Side-chain chemistry of a minibinder against a KaiC-like protein

A protein surface crowded with charges poses a particular problem for a binder, because every polar group covered at the interface gives up water and needs a suitable partner in return. The site considered here, on a KaiC-like domain-containing protein from Methanofollis, mixes acidic and basic loop residues with a few nonpolar side chains. The binder is an 87-residue miniprotein that meets it with two helices. All structures and binding outcomes described here are computed predictions, not measurements.

Target sequence: MEREDRRSTGLVGLDLALEGGIPKGAVILVVGNPLNGLDLFARQFWQIEEEKSDGGTYLILDGDPLEGMIDVREKKLGQFGDLMQGERVVVDSLSTLILDHGLDAALDLIRQAQDYARREGANVLCTLYEGLHSPIEEIRLFRAADGYFELRQQIDGSEVQRKMGIFKMKGLDLPNQLVPYNITAEGLELSTTKRVV

Starting binder sequence: PPGLSPAEREYLAAKRRNLDLVVAVLQYIGKLAREAAERGRPVSPADRQIMLDLLRNLIKQLKRNFPRDPEMQRIIRALEAIRAAIQ

In silico complex, binder last:
């Protein structure tokens, strides 16, 4: 059986953990916060340097838009699907959408993103803030998404330890994985925990 | 090891992490090649793209992190040769 088409995340360690990259057509939810690199991960995904020839859309609710982002703070949720273009789409953040409009609105956006991604062979990444939503809300989001990753931070003595949890990726038979990562000036760098025997 | 500055320890730790990635990438590329050979077919276009993407991103990261490290420069050249052979 040949592998489905993959899209590189731009991160070697993550691509290895995903057996080549994200399956094209998938919608990924990523949970984190500003201190563990959530926004850096989203921006790295959106603008991988060599594919910058207009492969993506960044829909921003959480602050003023940087160059190339689309400010959606005053747009209707039904318009979000029509704004998605290119192979790499970001929604920043799904958490703000949940707080402003409720969980059902966010689930509807996930469905819109899934319809777009499958039609265009694209990938959509939606960001979520850790600890902001109830366990029941998190379960429903987890079930709706094609992929579900968590950025986790733990302070160990005087050092900060960061791990990315890869807890779901539809279409791949992956065990749950915790992959160490570091935050650098250029973004996230993941290590590897895979050993091929 | 004892006797190293914090900066030297961090450099060596970063180098170790990146060398682990080199090994993991090469092992995975080898796995894909073996799977193709076991099926009696050339490596599929999708798997070939995975190999090329891994090598591109790894080489870029090594060049960025270790621009003046002779051991890493040798490894980069070896990875570039493998990438060229796959293309």
């Amino acid at each position: 059986m040949e592998r489905e088409d993959r899209r590189s995340t731009g991160l070697v360690g993550l691509d290895l953990a995903l057996e080549g990259g994200i399956p094209k057509g998938a919608v990924i939810l990523v949970v984190g916060n500003p201190l563990n690199g959530l926004d850096l991960f989203a921006r790295q995904f959106w603008q991988i340097e060599e594919e910058k020839s207009d492969g993506g859309t960044y829909l921003i609710l959480d602050g003023d838009p940087l160059e190339g982002m689309i400010d959606v703070r005053e747009k209707k949720l039904g318009q979000f699907g029509d704004l998605m273009q290119g192979e790499r789409v970001v929604v920043d953040s799904l958490s703000t959408l949940i707080l402003d409009h409720g969980l059902d609105a966010a689930l509807d956006l996930i469905r819109q993103a899934q319809d777009y991604a499958r039609r265009e062979g694209a990938n959509v990444l939606c960001t979520l803030y850790e600890g902001l939503h109830s366990p029941i809300e998190e379960i429903r989001l987890f079930r709706a998404a094609d992929g579900y990753f968590e950025l986790r931070q733990q302070i160990d003595g005087s050092e900060v330890q960061r791990k990315m949890g890869i807890f779901k990726m539809k279409g791949l038979d992956l065990p749950n994985q915790l992959v160490p990562y570091n935050i650098t000036a250029e973004g996230l760098e993941l290590s590897t925990t895979k050993r091929v025997v | 090891p004892p006797g190293l500055s914090p900066a030297e320890r961090e450099y060596l730790a970063a180098k170790r992490r990146n060398l682990d990635l080199v090994v993991a990438v090469l092992q995975y590329i080898g796995k894909l090649a073996r799977e193709a050979a076991e099926r009696g077919r050339p490596v599929s276009p999708a798997d070939r793209q995975i190999m090329l993407d891994l090598l591109r991103n790894l080489i870029k990261q090594l060049k960025r992190n270790f621009p003046r490290d002779p051991e890493m420069q040798r490894i980069i050249r070896a990875l570039e040769a493998i990438r060229a052979a796959i293309q």

In the starting model, binder helix 1 lies against target L16, E19, T192 and V196, while helix 2 runs from target R3 past S8 and G10 toward E189. Each trial edits the parent sequence, meaning the best binder found up to that point.

The first trial makes the edit N18G at a helix 1 position with no stable contact to the target. Predicted binding is essentially unchanged, and the parent sequence stays. Glycine makes no lasting contact either, consistent with a position outside the interface.

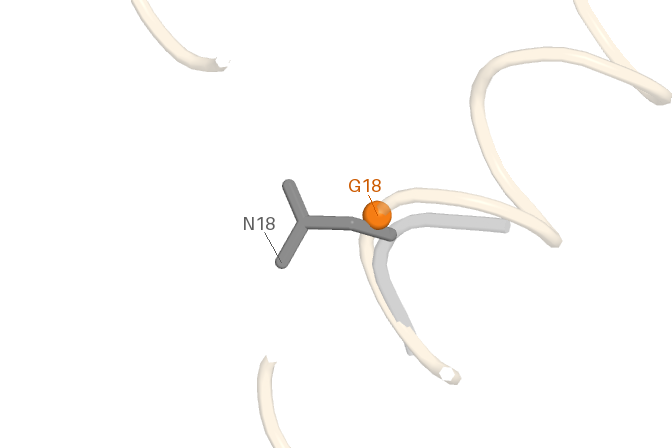
The N18G site, with the old residue in gray and the new in orange; target residues, blue in close-ups, are too distant to appear here. These views use one predicted model apiece and draw its polar contacts as dashes; the text goes by what most predictions agree on, which may be fewer bonds.

The second trial combines R34T in helix 1 with L58Y in helix 2. Binder R34 has no regular target partner, and L58 only grazes target V12. Predicted binding is greatly reduced, and the binder can no longer be placed reliably. Tyrosine may be too bulky at position 58, but its effect cannot be separated from that of R34T.

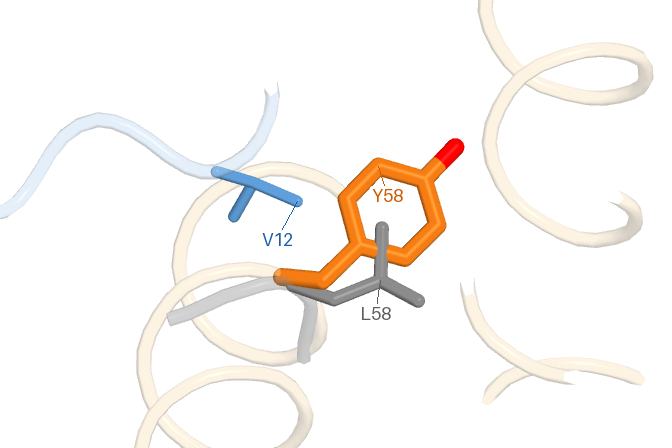
The L58Y edit beside target V12.

Next come R39L and L54N. Binder R39, in helix 1, brushes target M1, while L54, in helix 2, rests against target L16. This variant scores far below the parent sequence and again yields no dependable model of the complex. A polar amide is plausibly a poor partner for the target leucine, although R39L may also contribute.

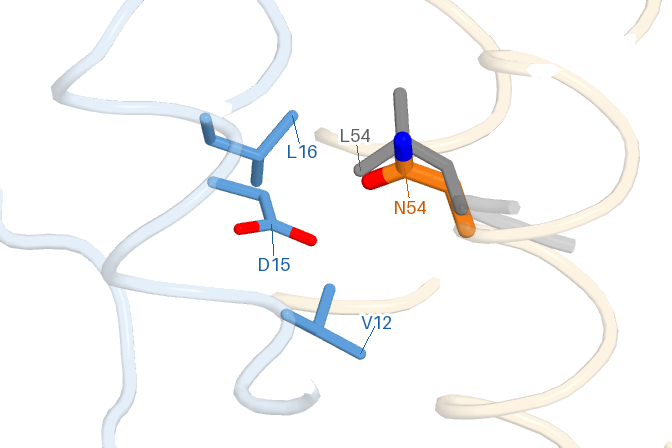
The L54N edit with target V12, D15 and L16.

The fourth trial introduces Q49R and D53N in helix 2, where Q49 has no persistent contact and D53 lies against target S8. Predicted binding is improved, and both edits enter the parent sequence. Binder R49 forms a salt bridge with target D5, despite the nearby positive charge of target K24, and N53 stays against S8. Elsewhere, binder R56 and K60 lose their salt bridges to target E50 and E49, respectively. The gain could reflect the new ion pair, the removal of a negative charge facing a largely acidic site, or both.

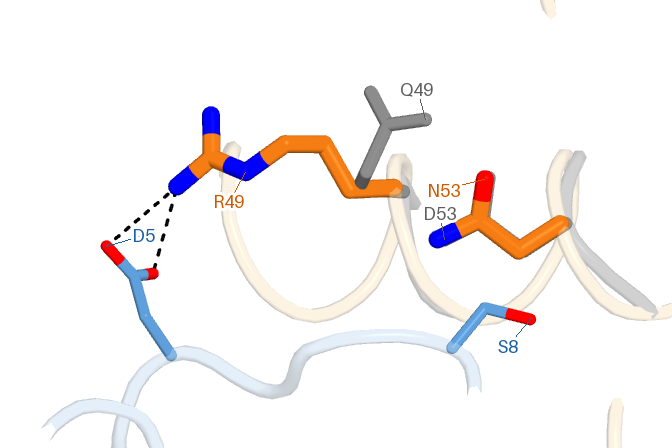
The Q49R and D53N edits with target D5 and S8.

In helix 1, Q27E replaces a glutamine that leans on target V196. The design scores above the parent sequence and takes its place. The new glutamate has no consistent target partner, so the contacts do not explain the improvement.

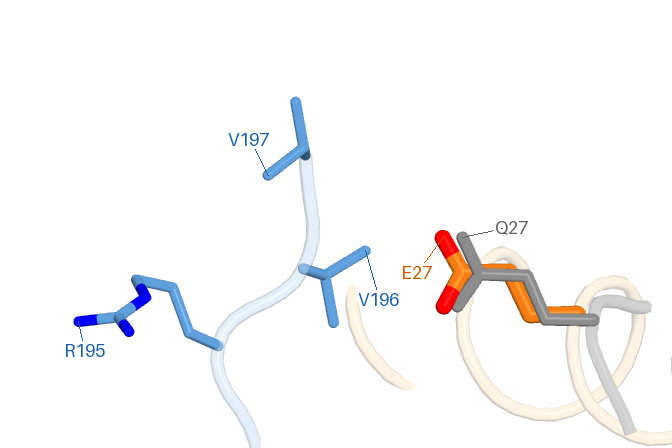
The Q27E edit near target R195, V196 and V197.

The edit I50D puts a carboxylate in helix 2 where isoleucine sits against target R6 and G20. Predicted binding is about the same, and the edit is not kept. Binder D50 preserves those contacts and pairs with target R3, while binder E35 loses its own salt bridge to that arginine. One ion pair appears simply to replace another.

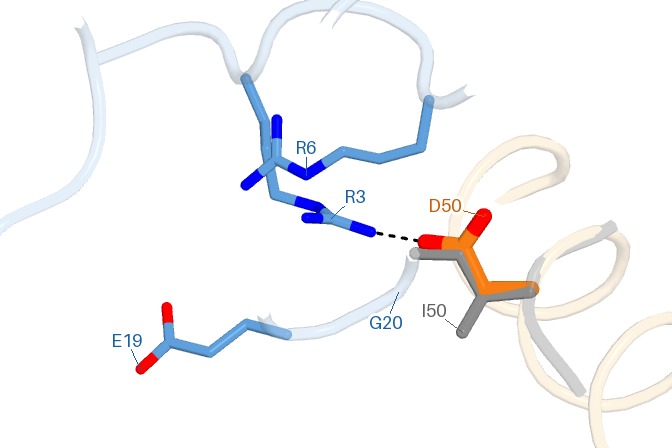
The I50D edit among target R3, R6, E19 and G20.

Further along helix 2, N57D alters an asparagine that hydrogen bonds to target S8 and contacts target G10. Predicted binding is improved, and D57 is carried forward. The aspartate retains both interactions, and binder R56 gains a hydrogen bond to target S8. A carboxylate may accept the serine's hydrogen bond more strongly, enough to offset its closeness to the negative charge of target D15.

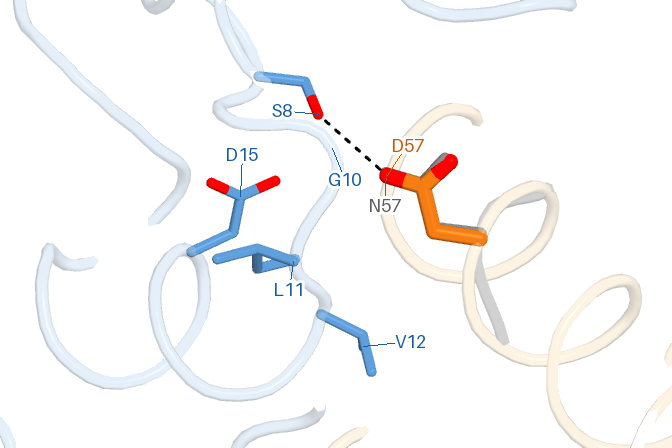
The N57D edit with target S8, G10, V12 and D15.

The eighth trial pairs the reversal D57N with K60R. In the parent sequence, D57 engages target S8 and G10, and K60, a turn further along the helix, now lies against target E50 in a salt bridge. The pair scores below the parent sequence and is dropped. Binder N57 hydrogen bonds to target S8 and D15 and touches G10 and V12, while binder R60 keeps the salt bridge and hydrogen bonds to the backbone of target G10. However, binder R56 loses its bond to target S8. Given the preceding trial, giving up D57 is the likelier cause.

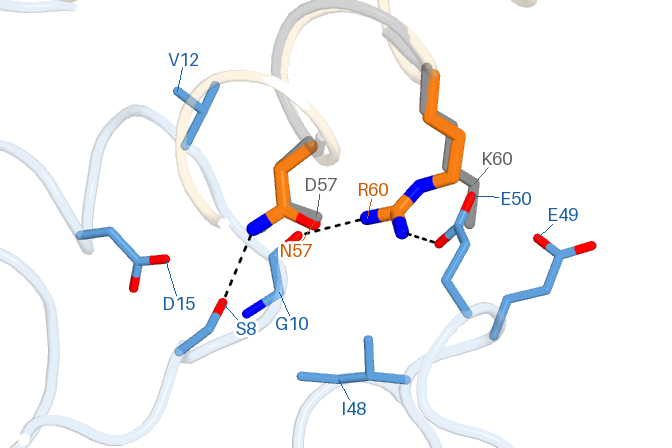
The D57N and K60R edits with target S8, G10, D15 and E50.

K60R is then combined with Y28M in helix 1. The tyrosine covers target L16 and E19 and hydrogen bonds to the E19 backbone, while the lysine pairs with target E50. Predicted binding is improved, so both edits join the parent sequence. Binder M28 retains only the nonpolar contact with target E19. Binder R60 lies along target E50, pairs with its charge and reaches the backbone of target G10. Binder R64 also gains a salt bridge to target E49, though binder R56 now sits near the like charge of target R88. Arginine's broad guanidinium group may help by linking two target loops, but neither edit is tested alone.

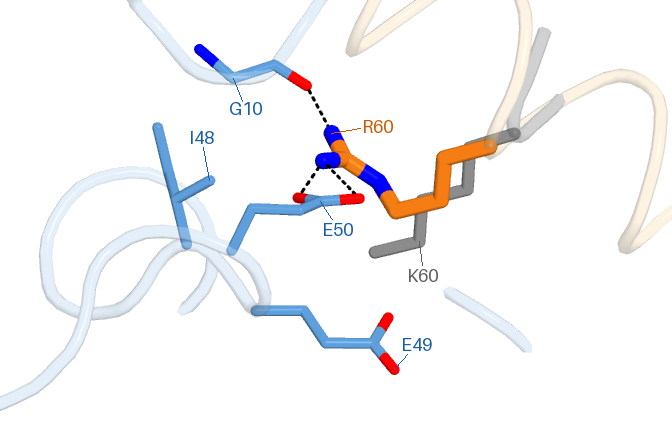
The K60R edit with target G10, I48, E49 and E50.

The tenth trial makes M28F and N53D, at positions touching target E19 and S8, respectively. Predicted binding is sharply reduced, and neither edit is retained. Binder F28 spreads over target L16, E19 and G20, and D53 still meets target S8. Binder R49 loses its salt bridge to target D5, although binder R60 and R64 gain bridges to target E49 and E189. Aspartate at 53 might draw the neighboring R49 away from the target, or the rigid ring at 28 might fit less well than methionine.

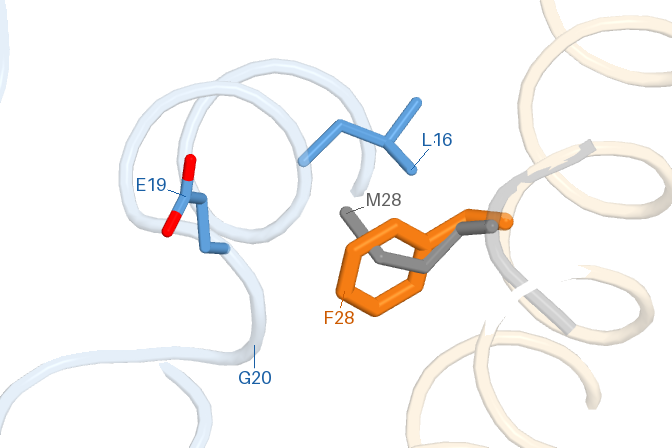
The M28F edit against target L16, E19 and G20.

The edits A46Q and R56W both fall in helix 2. Binder A46 skims target R3, E4 and D5, whereas R56 hydrogen bonds to target S8, lies along E50 and forms a salt bridge with E51. The result scores far below the parent sequence. Binder Q46 gains contact with target E2 and D5, but W56 hardly reaches target E49, and binder R60 loses its hydrogen bond to target G10. The likely cost is the loss of arginine's polar network, though this trial does not isolate it.

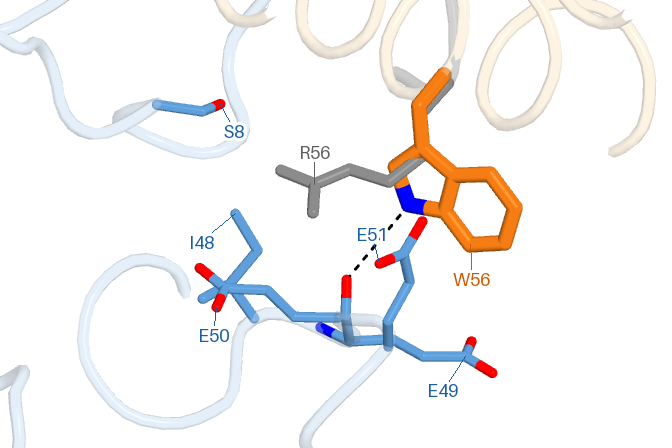
The R56W edit with target S8, E49, E50 and E51.

The twelfth trial joins L21E to R64W. Binder L21, in helix 1, nestles against target V12 and T192, and R64, in helix 2, pairs with target E49. Predicted binding is greatly reduced. Binder E21 keeps only the contact with target V12, and W64 finds no stable partner. The binder also shifts, parting its L54 from target D15 and its R56 from target E50 and E51. Placing a charge against valine and removing an ion pair are both plausible causes.

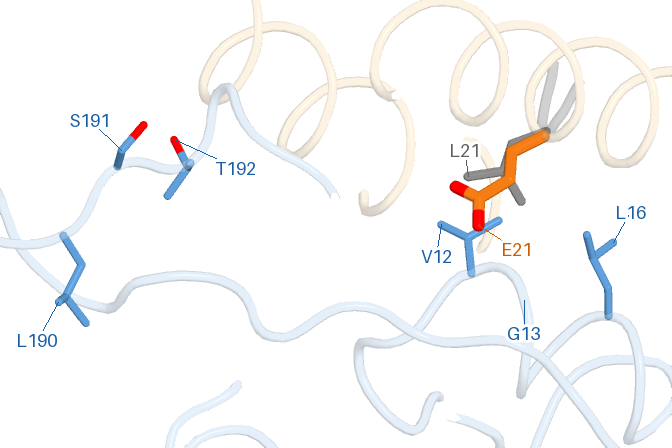
The L21E edit with target V12, L16 and T192.

R56H, made alone, replaces the arginine that engages target S8, E50 and E51. It scores below the parent sequence. Histidine touches and hydrogen bonds to target E50 but does not reproduce the other interactions, and binder R60 and R64 lose their salt bridges to target E50 and E49. A shorter, mostly neutral side chain seems less suited to this acidic loop.

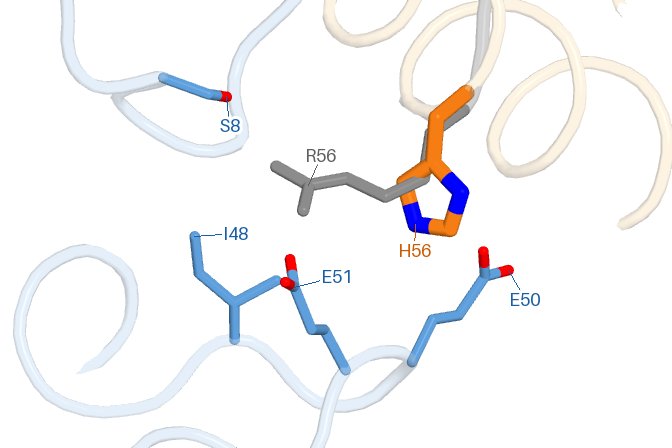
The R56H edit with target S8, I48, E50 and E51.

Another trial couples D20S in helix 1 with R56W. Binder D20 makes only glancing contact with target T192, while R56 spans target S8 and the acidic loop. Predicted binding is strongly reduced. Binder S20 merely brushes target T192 and V196, W56 does little more at target E49 and E51, and binder R64 loses its salt bridge. Since both R56W variants fall far, the tryptophan is the probable common cause.

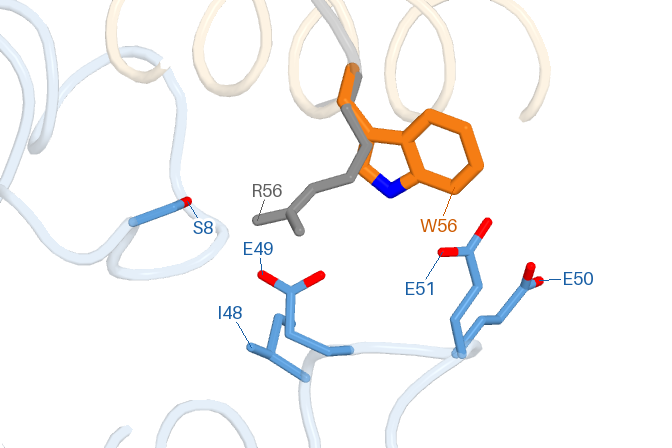
The R56W edit beside target S8 and residues I48 to E51.

The fifteenth trial makes I50A and L54F in helix 2. Binder I50 rests on target R6 and G20, and L54 on target D15 and L16. The variant scores far below the parent sequence. Binder A50 scarcely reaches target G20, while F54 contacts target D15, L16 and G20. Further along, binder R56 loses contact with target E50, and D57 with target V12. The larger ring may displace the helix, and the alanine may leave a gap, but their shares are unresolved.

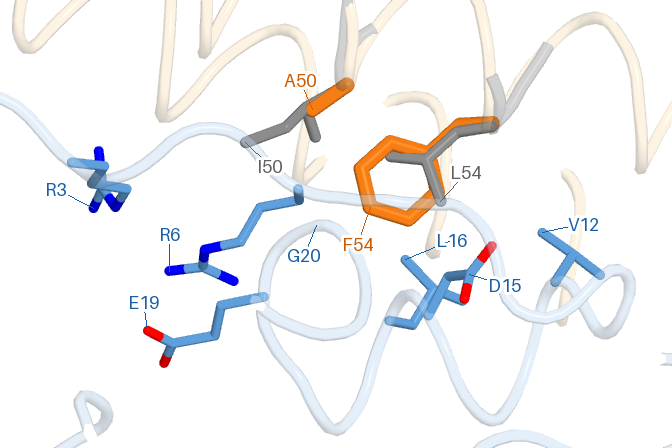
The I50A and L54F edits with target R6, D15, L16 and G20.

The single edit L54A shortens the leucine that lies on target D15 and L16. Predicted binding is greatly reduced. Alanine only grazes target V12, binder M28 moves from target E19 to L16, and binder R56 loses its hold on target E50 and E51. New contacts elsewhere evidently do not compensate. Together with the asparagine and phenylalanine variants, this suggests that position 54 needs both the nonpolar character and the size of leucine.

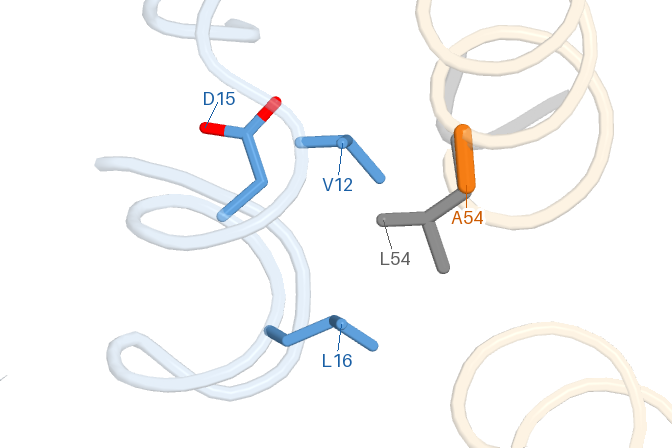
The L54A edit with target V12, D15 and L16.

In helix 1, L32F enlarges a residue that lightly touches target R3. Predicted binding is effectively unchanged, and the parent sequence is retained. The ring settles against target R3, and binder M28 gains contact with target L16, but added contact here appears to count for little.

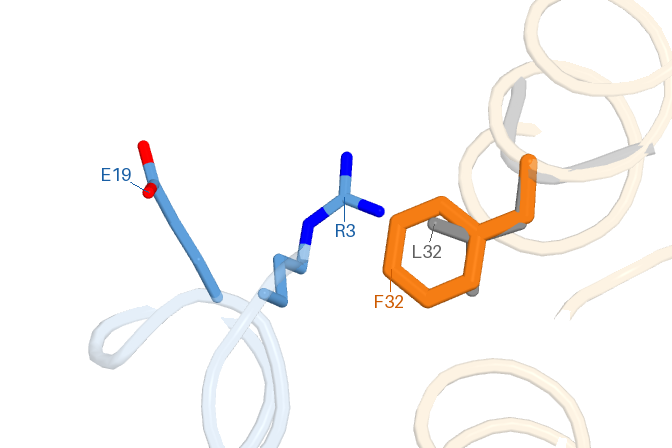
The L32F edit with target R3 and E19.

The best design overall is the one from the ninth trial, carrying Q27E, Y28M, Q49R, D53N, N57D and K60R. Its predicted binding is greatly improved over the start, and its interface is modeled with confidence.

Final binder sequence: PPGLSPAEREYLAAKRRNLDLVVAVLEMIGKLAREAAERGRPVSPADRRIMLNLLRDLIRQLKRNFPRDPEMQRIIRALEAIRAAIQ

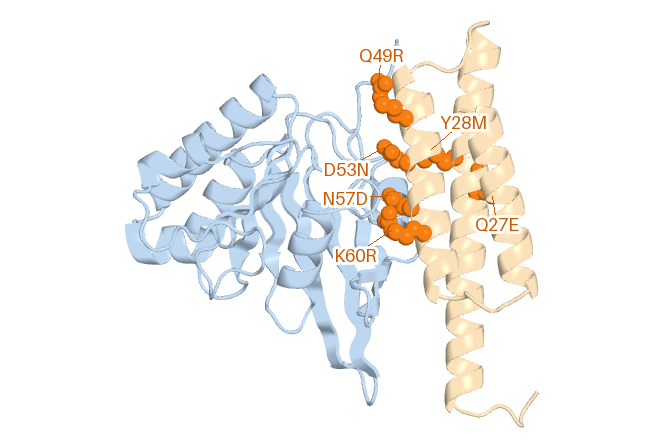
The whole final complex, with the target in pale blue, the binder in pale orange and side chains that differ from the start as orange spheres.

The predictions favor a binder with a closely fitted nonpolar center and well-placed polar groups around it. At the center, binder L21, A24, V25 and L54 cover target V12 and L16, with the clearest evidence for leucine at 54. Beside them, aspartate is preferred to asparagine at binder position 57, facing target S8. Long, positive side chains at binder positions 56, 60 and 64 meet the target's acidic E49 to E51 loop, and arginine at 56 has the most direct support. Near the target's N terminus, binder E35 and D47 pair with target R3, and binder R49 with target D5. Binder R49 with N53, and M28 with R60, are favored as pairs, while E27 is favored for no evident structural reason.

The predictions argue against shrinking binder L54 or replacing R56 with a ring. On the weaker evidence of paired edits, they also disfavor a polar or aromatic residue at 54, a negative charge at 21, large aromatics at 58 or 64, and F28 together with D53. The edits tried singly at 18, 32 and 50 are tolerated without benefit, so extra contact is not in itself a reason to expect better binding.